# A nanobody against a peptidase C39 domain

A phenylalanine at the end of a helix sits among the lysines, arginines and nonpolar side chains of this binding site. The target is a peptidase C39 domain-containing protein from the Patescibacteria group. Every structure here is computed and every binding outcome inferred from those models, with nothing measured.

Target sequence: MRSVSQKDNLGCGIACIAFILKRDYLEISSVLGRFKANNEGFNCKELSEILYKFGFVYSYKYLRPHLKRGIYKNGVIVFVKRSKKYPSGHYLVRWNNLWMDPWINFLQNKKISEAKSCFRRRLPGMPIYGIFPSTERLV

Starting nanobody: EVQLVESGGGLVQPGGSLTLSCAASGFTTSKFVNAWYRQAPGKKRELVAFITLIGSTGYMDSVKGRFTISRDNAKNSVYLQMNSLRAEDTAVYYCAAWRPGGSDSSWGQGTLVTVSS

Here is the predicted structure of the unmutated complex.
């Protein structure tokens, strides 16, 4: 699986969706809203609804302590809480014992044109929401 | 085995309409994302519209309200109704099918749409 770099300032959630769909960021963002991905971002409810449209049943939950053990499964998207390091928070997706990070170099370089993706071992902040795949599929 | 054949392209005046059709064989359209892509000369191919397994649709911003994707599973066919056409819609239009989370897409050969006065 190839990592997906975000191309919009608040597009990390869309990059996670593109990764799950095995599609390019620009392909998916063109039909989901480049303006919203650059100016507003997407919350967990919106991301789960997008995945549902593509036939993936997901649910989102605040990560109470007992739920944090469940984020290490393939396809789980996490939201890392807002902080000085991540003023808008950040989305990553779990895959093959790693985290796909749509903007791994964010702390070193805040220019979206230079954003790079990679897989990392550890989350770069505290996960507070998870978007979990269901064991049941629509088809 | 899997084949997608587009038709319905042609020359049309600005403000006009066209219906593109895509006949599918070798698979059932109800189990795939069916999509229309387009490629203008010198530009990258872009996703224009999609219809998912459950019938949900999506459109690129520049065509919302003007274009409508539909699917007739009994005829194993996908359509793109294009209204209020503009010069910027001039492109080769491709029918495609892919599984969400799948590695490969199936593609048609394309049908040319030219919007010119």
């Amino acid at each position: 699986m190839r990592s997906v770099s975000q191309k919009d300032n608040l597009g990390c959630g869309i990059a996670c969706i593109a990764f799950i769909l095995k599609r390019d960021y620009l392909e998916i963002s063109s039909v989901l809203g480049r303006f919203k991905a650059n100016n507003e971002g997407f919350n967990c409810k919106e991301l789960s609804e997008i995945l549902y449209k593509f036939g993936f049943v997901y649910s989102y939950k605040y990560l109470r302590p007992h739920l944090k053990r469940g984020i290490y499964k393939n396809g789980v998207i996490v939201f890392v809480k807002r902080s000085k390091k991540y003023p808008s928070g950040h989305y990553l997706v779990r895959w093959n014992n790693l985290w796909m990070d749509p903007w791994i170099n964010f702390l070193q370089n805040k220019k979206i044109s230079e954003a790079k993706s990679c897989f990392r071992r550890r989350l770069p902040g505290m996960p507070i929401y998870g978007i979990f795949p269901s064991t049941e599929r629509l088809v | 085995e899997v084949q997608l054949v587009e038709s319905g392209g042609g020359l049309v005046q600005p403000g006009g309409s066209l219906t593109l059709s895509c006949a599918a064989s070798g698979f059932t359209t109800s189990k795939f994302v069916n999509a229309w892509y387009r490629q203008a000369p010198g530009k990258k191919r872009e996703l224009v519209a999609f219809i998912t397994l459950i019938g949900s649709t999506g459109y690129m911003d520049s065509v919302k309200g003007r274009f409508t994707i539909s699917r007739d599973n009994a005829k194993n066919s996908v359509y793109l109704q294009m209204n209020s056409l503009r010069a910027e819609d001039t492109a080769v239009y491709y029918c495609a099918a892919w599984r969400p989370g799948g590695s490969d897409s199936s593609w048609g050969q394309g049908t040319l749409v030219t919007v010119s006065s």

Numbering runs sequentially along each chain, with no antibody scheme. The phenylalanine is target Phe54, covered by binder Val33, Phe50, Thr52 and Trp98. Each trial mutates the working design, the best nanobody so far, and only mutations that improve on it are carried forward.

## CDR2 and CDR3 around target Phe54

Trial 1 changes phenylalanine 50 to aspartate and leucine 53 to phenylalanine. Against the working design, the pair likely loses on binding by a wide margin. In CDR2, Phe50 originally rests on target Val31 and Phe54, and Leu53 on target Val139. The variant cannot be placed reliably. Burying a charge against nonpolar residues is a plausible cost.

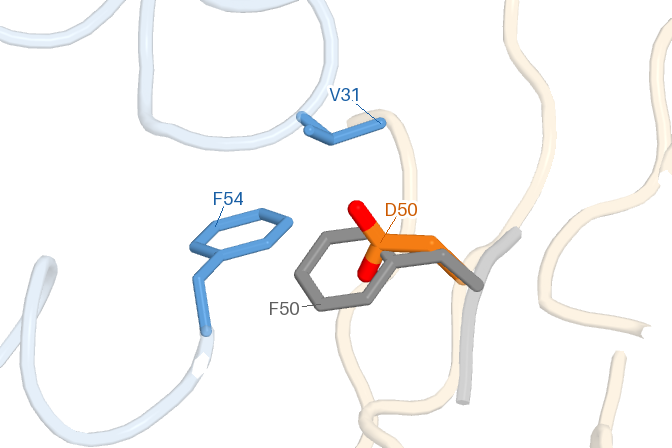
Phenylalanine 50 to aspartate, overlaid on the earlier pose by target Val31 and Phe54, with the old side chain gray, the new one orange and target residues blue. Dashes in these pictures mark polar contacts in a single prediction; only those that persist from model to model count as bonds in the text.

Trial 2 changes tryptophan 98 to isoleucine and proline 100 to phenylalanine. The change is predicted to hurt binding. In CDR3, Trp98 lies against target Arg23 and Phe54, and Pro100 against target Phe56. The new pose is uncertain, but isoleucine lacks the broad ring that can suit both an arginine and an aromatic neighbor.

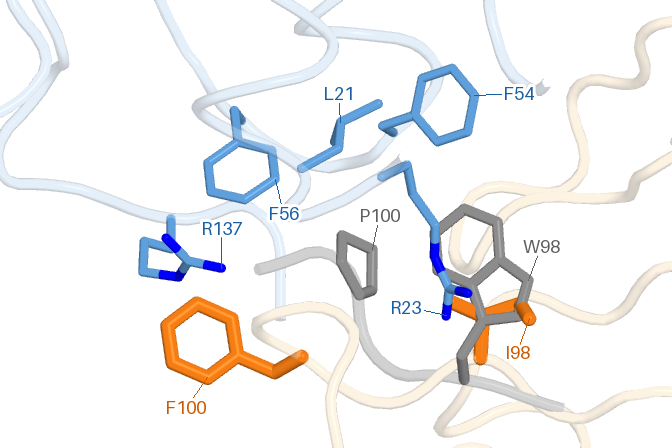
Tryptophan 98 to isoleucine and proline 100 to phenylalanine, overlaid on the earlier pose by target Arg23, Phe54 and Phe56.

Trial 3 changes tyrosine 59 to phenylalanine and proline 100 to tyrosine. The modelled interaction with the target suffers badly. Tyr59 only grazes target Ser30 and Val31, and no dependable pose emerges for the variant. Replacing the compact proline beside target Phe56 may matter more than losing a hydroxyl.

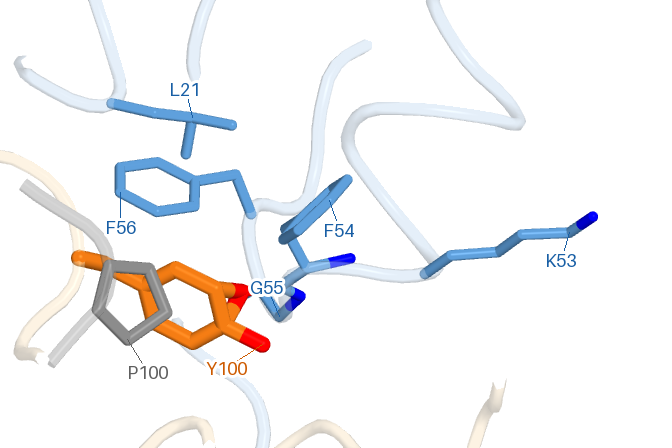
Proline 100 to tyrosine, near target Leu21, Phe54 and Phe56.

Trial 4 changes leucine 53 to isoleucine and isoleucine 54 to valine. Versus the working design, the variant is predicted to bind about equally well. Leu53 meets target Val139, while Ile54 meets target Tyr52, Lys53 and Leu138. Neither replacement keeps a consistent contact, which suggests that this packing contributes little.

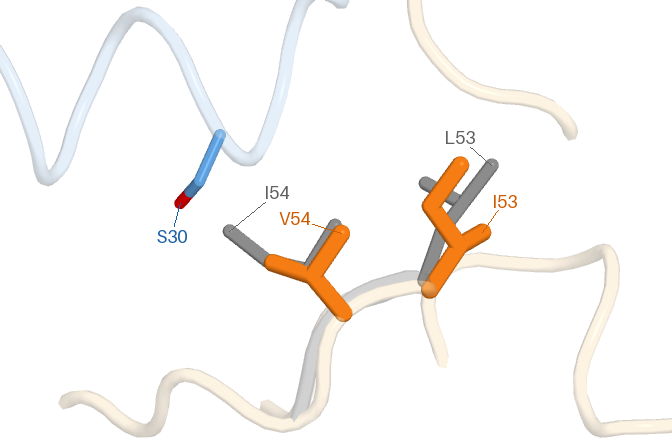
Leucine 53 to isoleucine and isoleucine 54 to valine, with the old binder overlaid on the new pose and target Ser30 drawn.

Trial 5 changes threonine 52 to tyrosine and serine 56 to tryptophan. With these introduced, predicted affinity falls sharply. Both original residues sit against target Lys53, and Thr52 also hydrogen bonds to its backbone. The variant has no trustworthy pose, perhaps because large rings prevent that close approach.

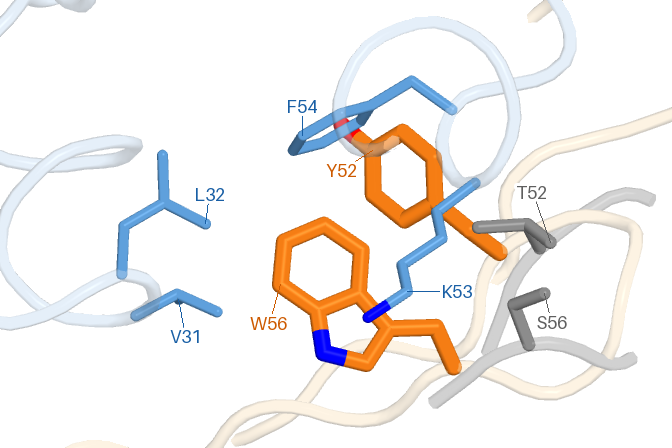
Threonine 52 to tyrosine and serine 56 to tryptophan, near target Val31, Lys53 and Phe54.

Trial 6 changes isoleucine 54 to glycine and proline 100 to alanine. Against the working design, the pair likely ties on binding in the model. Gly54 gives up the isoleucine's packing, and Ala100 brushes target Val31 instead of resting on target Phe56. The nanobody sits differently, so the tie says little about the proline's role in the original pose.

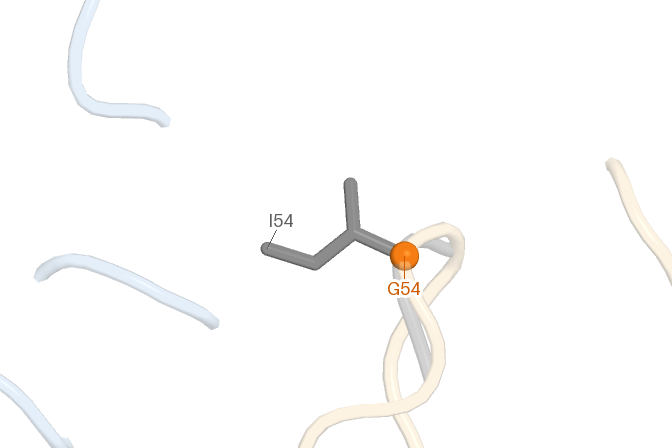
Isoleucine 54 to glycine, with the old binder overlaid on the new pose and no target residue near enough to draw.

Trial 7 changes tryptophan 98 to tyrosine and glycine 101 to arginine. The change is expected to hurt binding severely. The Gly101 backbone hydrogen bonds to target Lys22 and to the backbone of target Leu21. The variant's placement is unresolved. Any side chain might strain this turn, and tyrosine offers target Arg23 and Phe54 a smaller ring.

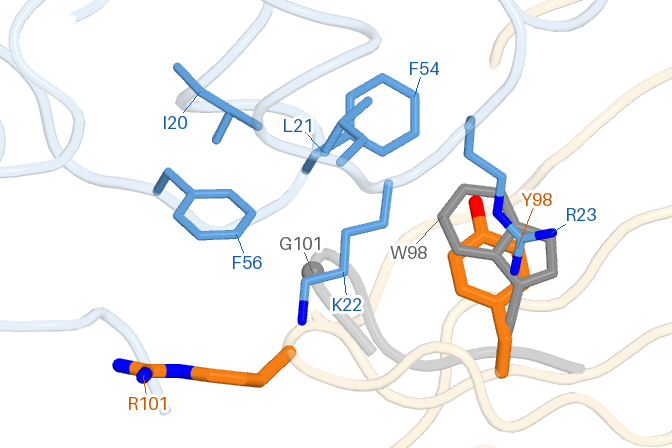
Tryptophan 98 to tyrosine and glycine 101 to arginine, overlaid on the earlier pose by target Leu21, Lys22, Arg23 and Phe54.

Trial 8 changes serine 56 to aspartate and serine 103 to glycine. The predicted interaction suffers. Ser56 lies against target Lys53, and Ser103 just reaches target Lys22. An acid beside a lysine might seem attractive, and without a reliable new pose the contacts do not explain the loss.

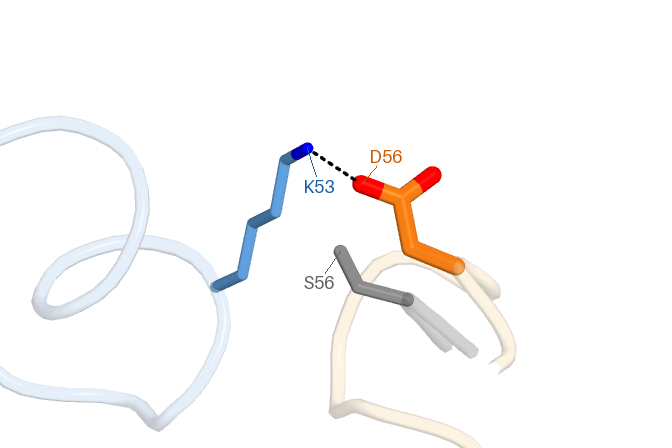
Serine 56 to aspartate, beside target Lys53.

Trial 9 changes threonine 52 to glutamine and tyrosine 59 to valine. Versus the working design, the variant is predicted to be much the weaker binder. Its pose is uncertain. Glutamine may be too long to reproduce threonine's bond to the target Lys53 backbone, though losing the ring near target Val31 could also contribute.

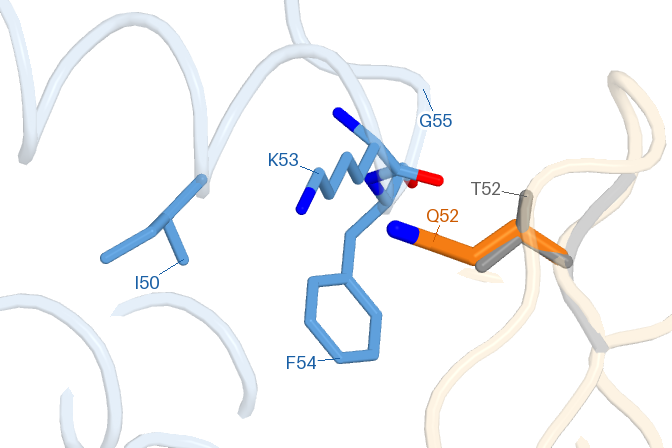
Threonine 52 to glutamine, overlaid on the earlier pose by target Lys53 and Phe54.

Trial 10 changes isoleucine 54 to arginine and tryptophan 98 to glutamine. With these introduced, computed affinity falls steeply. No convincing pose results. Arginine could be repelled by target Lys53, while glutamine removes the aromatic cover from target Arg23 and Phe54.

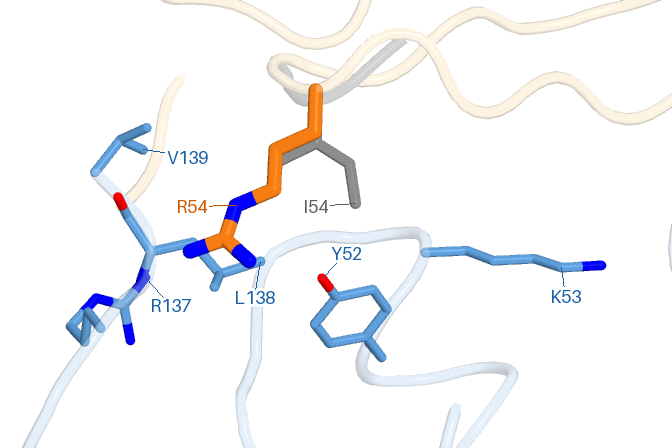
Isoleucine 54 to arginine, overlaid on the earlier pose by target Tyr52, Lys53 and Leu138.

Trial 11 changes tryptophan 98 to tyrosine and glycine 101 to aspartate. Against the working design, still the starting sequence, the pair is expected to lose heavily on binding. Again the variant cannot be placed. Opposite charges at 101 fare alike, pointing to the loss of glycine beside target Leu21, the shared tyrosine, or both.

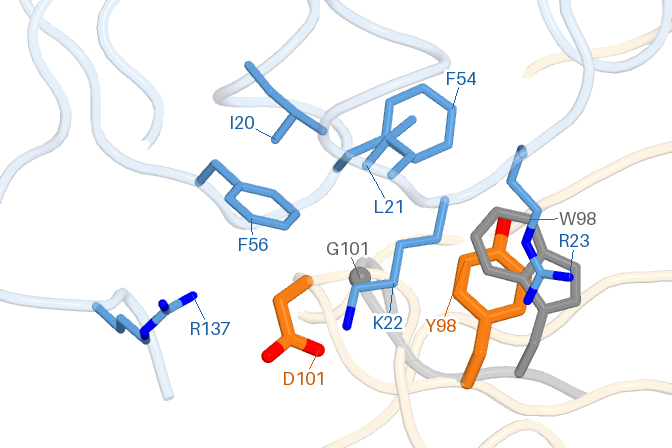
Tryptophan 98 to tyrosine and glycine 101 to aspartate, near target Leu21, Lys22, Arg23 and Phe54.

## The CDR3 tip near target Lys22, and the CDR2 edge

Trial 12 changes glycine 102 to serine and serine 103 to arginine. The change is predicted to help binding, and both mutations enter the working design. Ser102 keeps glycine's glancing contact with target Leu21 and Lys22 and extends it to target Arg23. Position 103, formerly skimming target Lys22, now puts a positive charge near target Arg2. That should be unfavorable, so the contacts leave the gain unexplained.

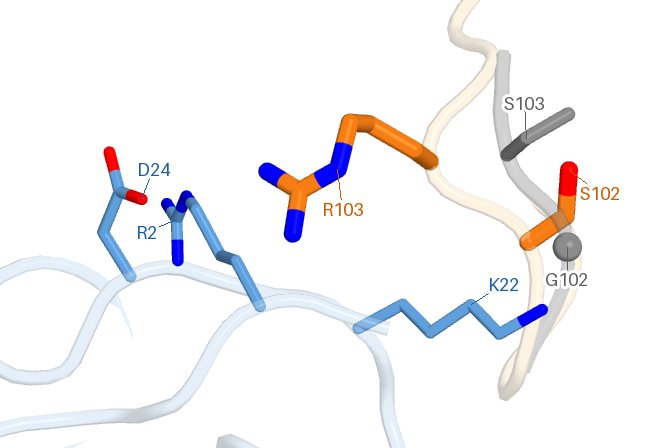
Glycine 102 to serine and serine 103 to arginine, near target Arg2, Lys22 and Asp24.

Trial 13 changes serine 56 to alanine and serine 102 to aspartate. The modelled interaction benefits, and both mutations are kept. Ala56 still rests on target Lys53, and Asp102 still skims target Leu21, Lys22 and Arg23. A methyl group may suit the lysine's hydrocarbon stem, or the acid may be drawn to the basic loop.

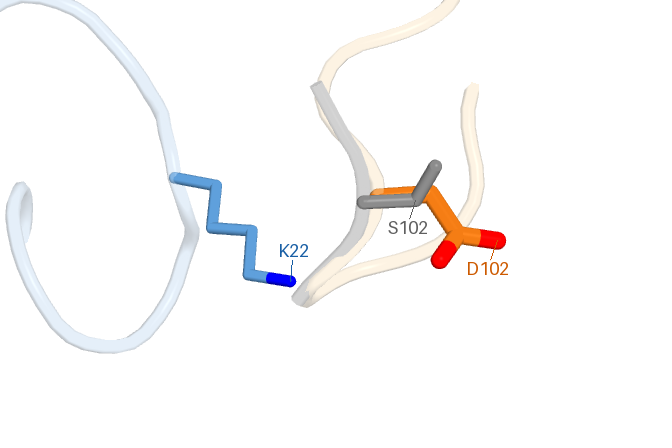
Serine 102 to aspartate, beside target Lys22.

Trial 14 changes tyrosine 59 to proline and aspartate 102 to asparagine. Versus the working design, the variant is predicted to be a far weaker binder. Pro59 grazes target Val31 but no longer target Ser30, which binder Met60 now meets. Asn102 keeps the same light contacts, while binder Tyr37 loses a hydrogen bond that the working design makes to target Arg23. Proline may distort its strand, and neutralizing 102 may remove an attraction.

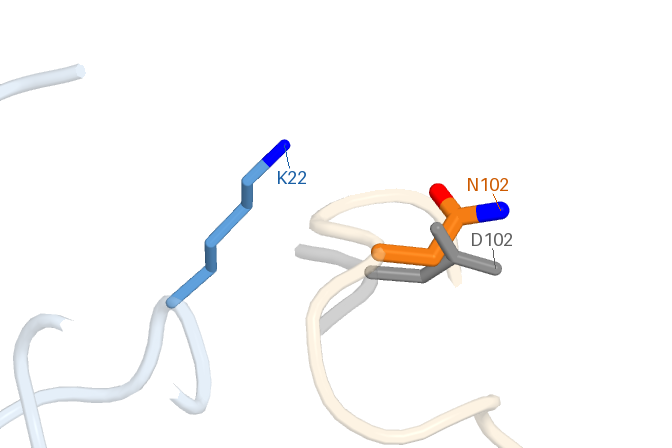
Aspartate 102 to asparagine, beside target Lys22.

Trial 15 changes proline 100 to lysine and arginine 103 to tyrosine. With these introduced, predicted affinity drops greatly. Pro100 by now touches target Phe54 and Phe56, whereas Lys100 meets target Gly55 and Phe56 and bonds to the Gly55 backbone. Tyr103 lies against target Met1, Arg2 and Lys22, with hydrogen bonds to target Arg2 and Arg23. However, the bonds from binder Tyr37 to target Arg23 and from binder Gly101 to target Leu21 disappear. The new contacts may displace more valuable ones.

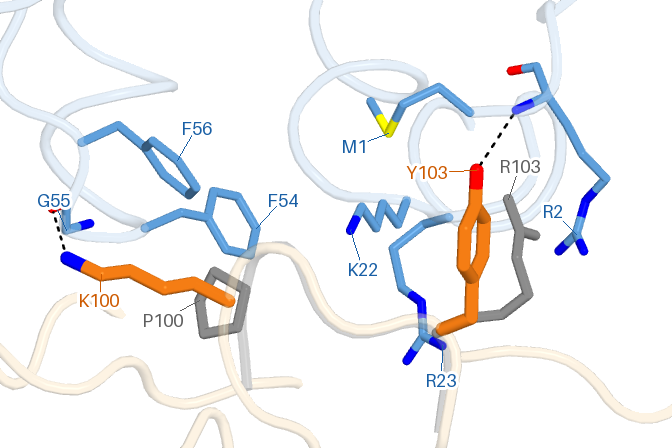
Proline 100 to lysine and arginine 103 to tyrosine, near target Arg2, Lys22, Arg23, Gly55 and Phe56.

Trial 16 changes leucine 53 to alanine and aspartate 102 to glutamate. Against the working design, the pair likely wins on predicted binding and is carried forward. Ala53 only brushes target Val139, and Glu102 keeps aspartate's charge and light contacts. The backbone of binder Leu47 gains a hydrogen bond to target Ser30, so a subtle resettling may explain the benefit.

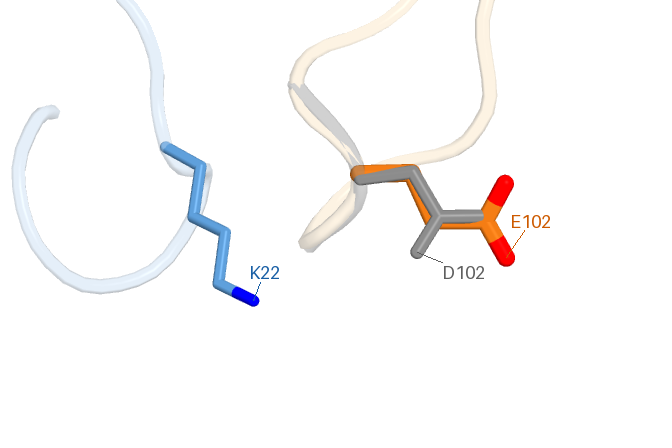
Aspartate 102 to glutamate, beside target Lys22.

## Target Val31, Phe54 and Arg23

Trial 17 changes phenylalanine 50 to isoleucine and serine 105 to threonine. The change is predicted to hurt binding greatly. Ile50 still meets target Val31 and Phe54, and Thr105 retains the hydrogen bond to target Arg23. Yet binder Leu47 loses its bond to target Ser30, and binder Pro100 leaves target Phe54. The branched replacements may keep their partners while shifting the wider fit.

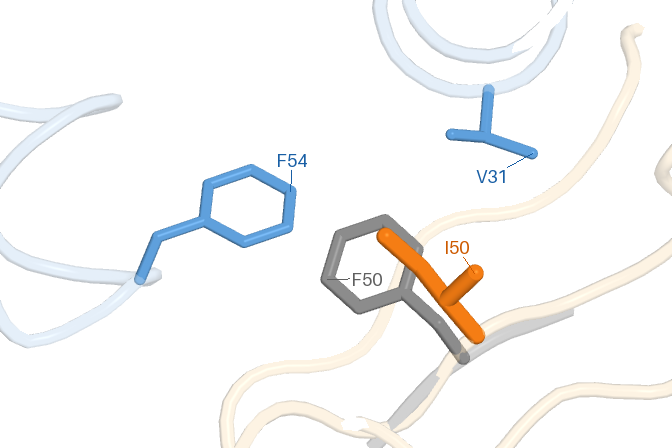
Phenylalanine 50 to isoleucine, beside target Val31 and Phe54.

## The whole interface

The best design comes from trial 16 and is predicted to bind far better than the start, with a confidently modelled interface. It carries leucine 53 to alanine, serine 56 to alanine, glycine 102 to glutamate and serine 103 to arginine.

Final nanobody: EVQLVESGGGLVQPGGSLTLSCAASGFTTSKFVNAWYRQAPGKKRELVAFITAIGATGYMDSVKGRFTISRDNAKNSVYLQMNSLRAEDTAVYYCAAWRPGERDSSWGQGTLVTVSS

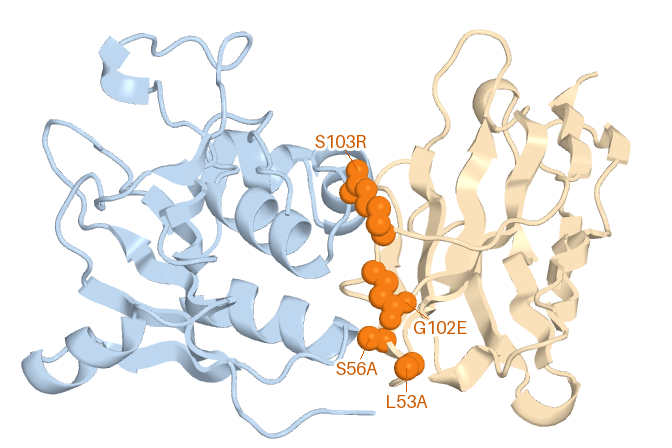
The final complex, with the target pale blue, the binder pale orange and side chains that differ from the start as orange spheres.

Every trial pairs mutations, so preferences at single positions remain inferences. The predictions favor enclosing target Phe54 with the binder's aromatic Phe50 and Trp98 and compact Val33, Thr52 and Pro100. Hydrogen bonds surround this core: binder Tyr37 to target Arg23 and Glu27, binder Ser105 to target Arg23, binder Thr52 to the target Lys53 backbone, and the binder Gly101 backbone to target Leu21 and Lys22. Binder Leu47 adds packing against the target helix and a backbone bond to its Ser30.

At the binder's edges, the predictions favor alanine at 53 and 56, an acid at 102 facing the basic loop, and arginine at 103 despite the nearby like charge. Position 54 appears to tolerate smaller residues. They disfavor variants that remove the ring at 50, shrink Trp98, enlarge 52, 56 or 100, replace Tyr59, or give Gly101 a charged side chain.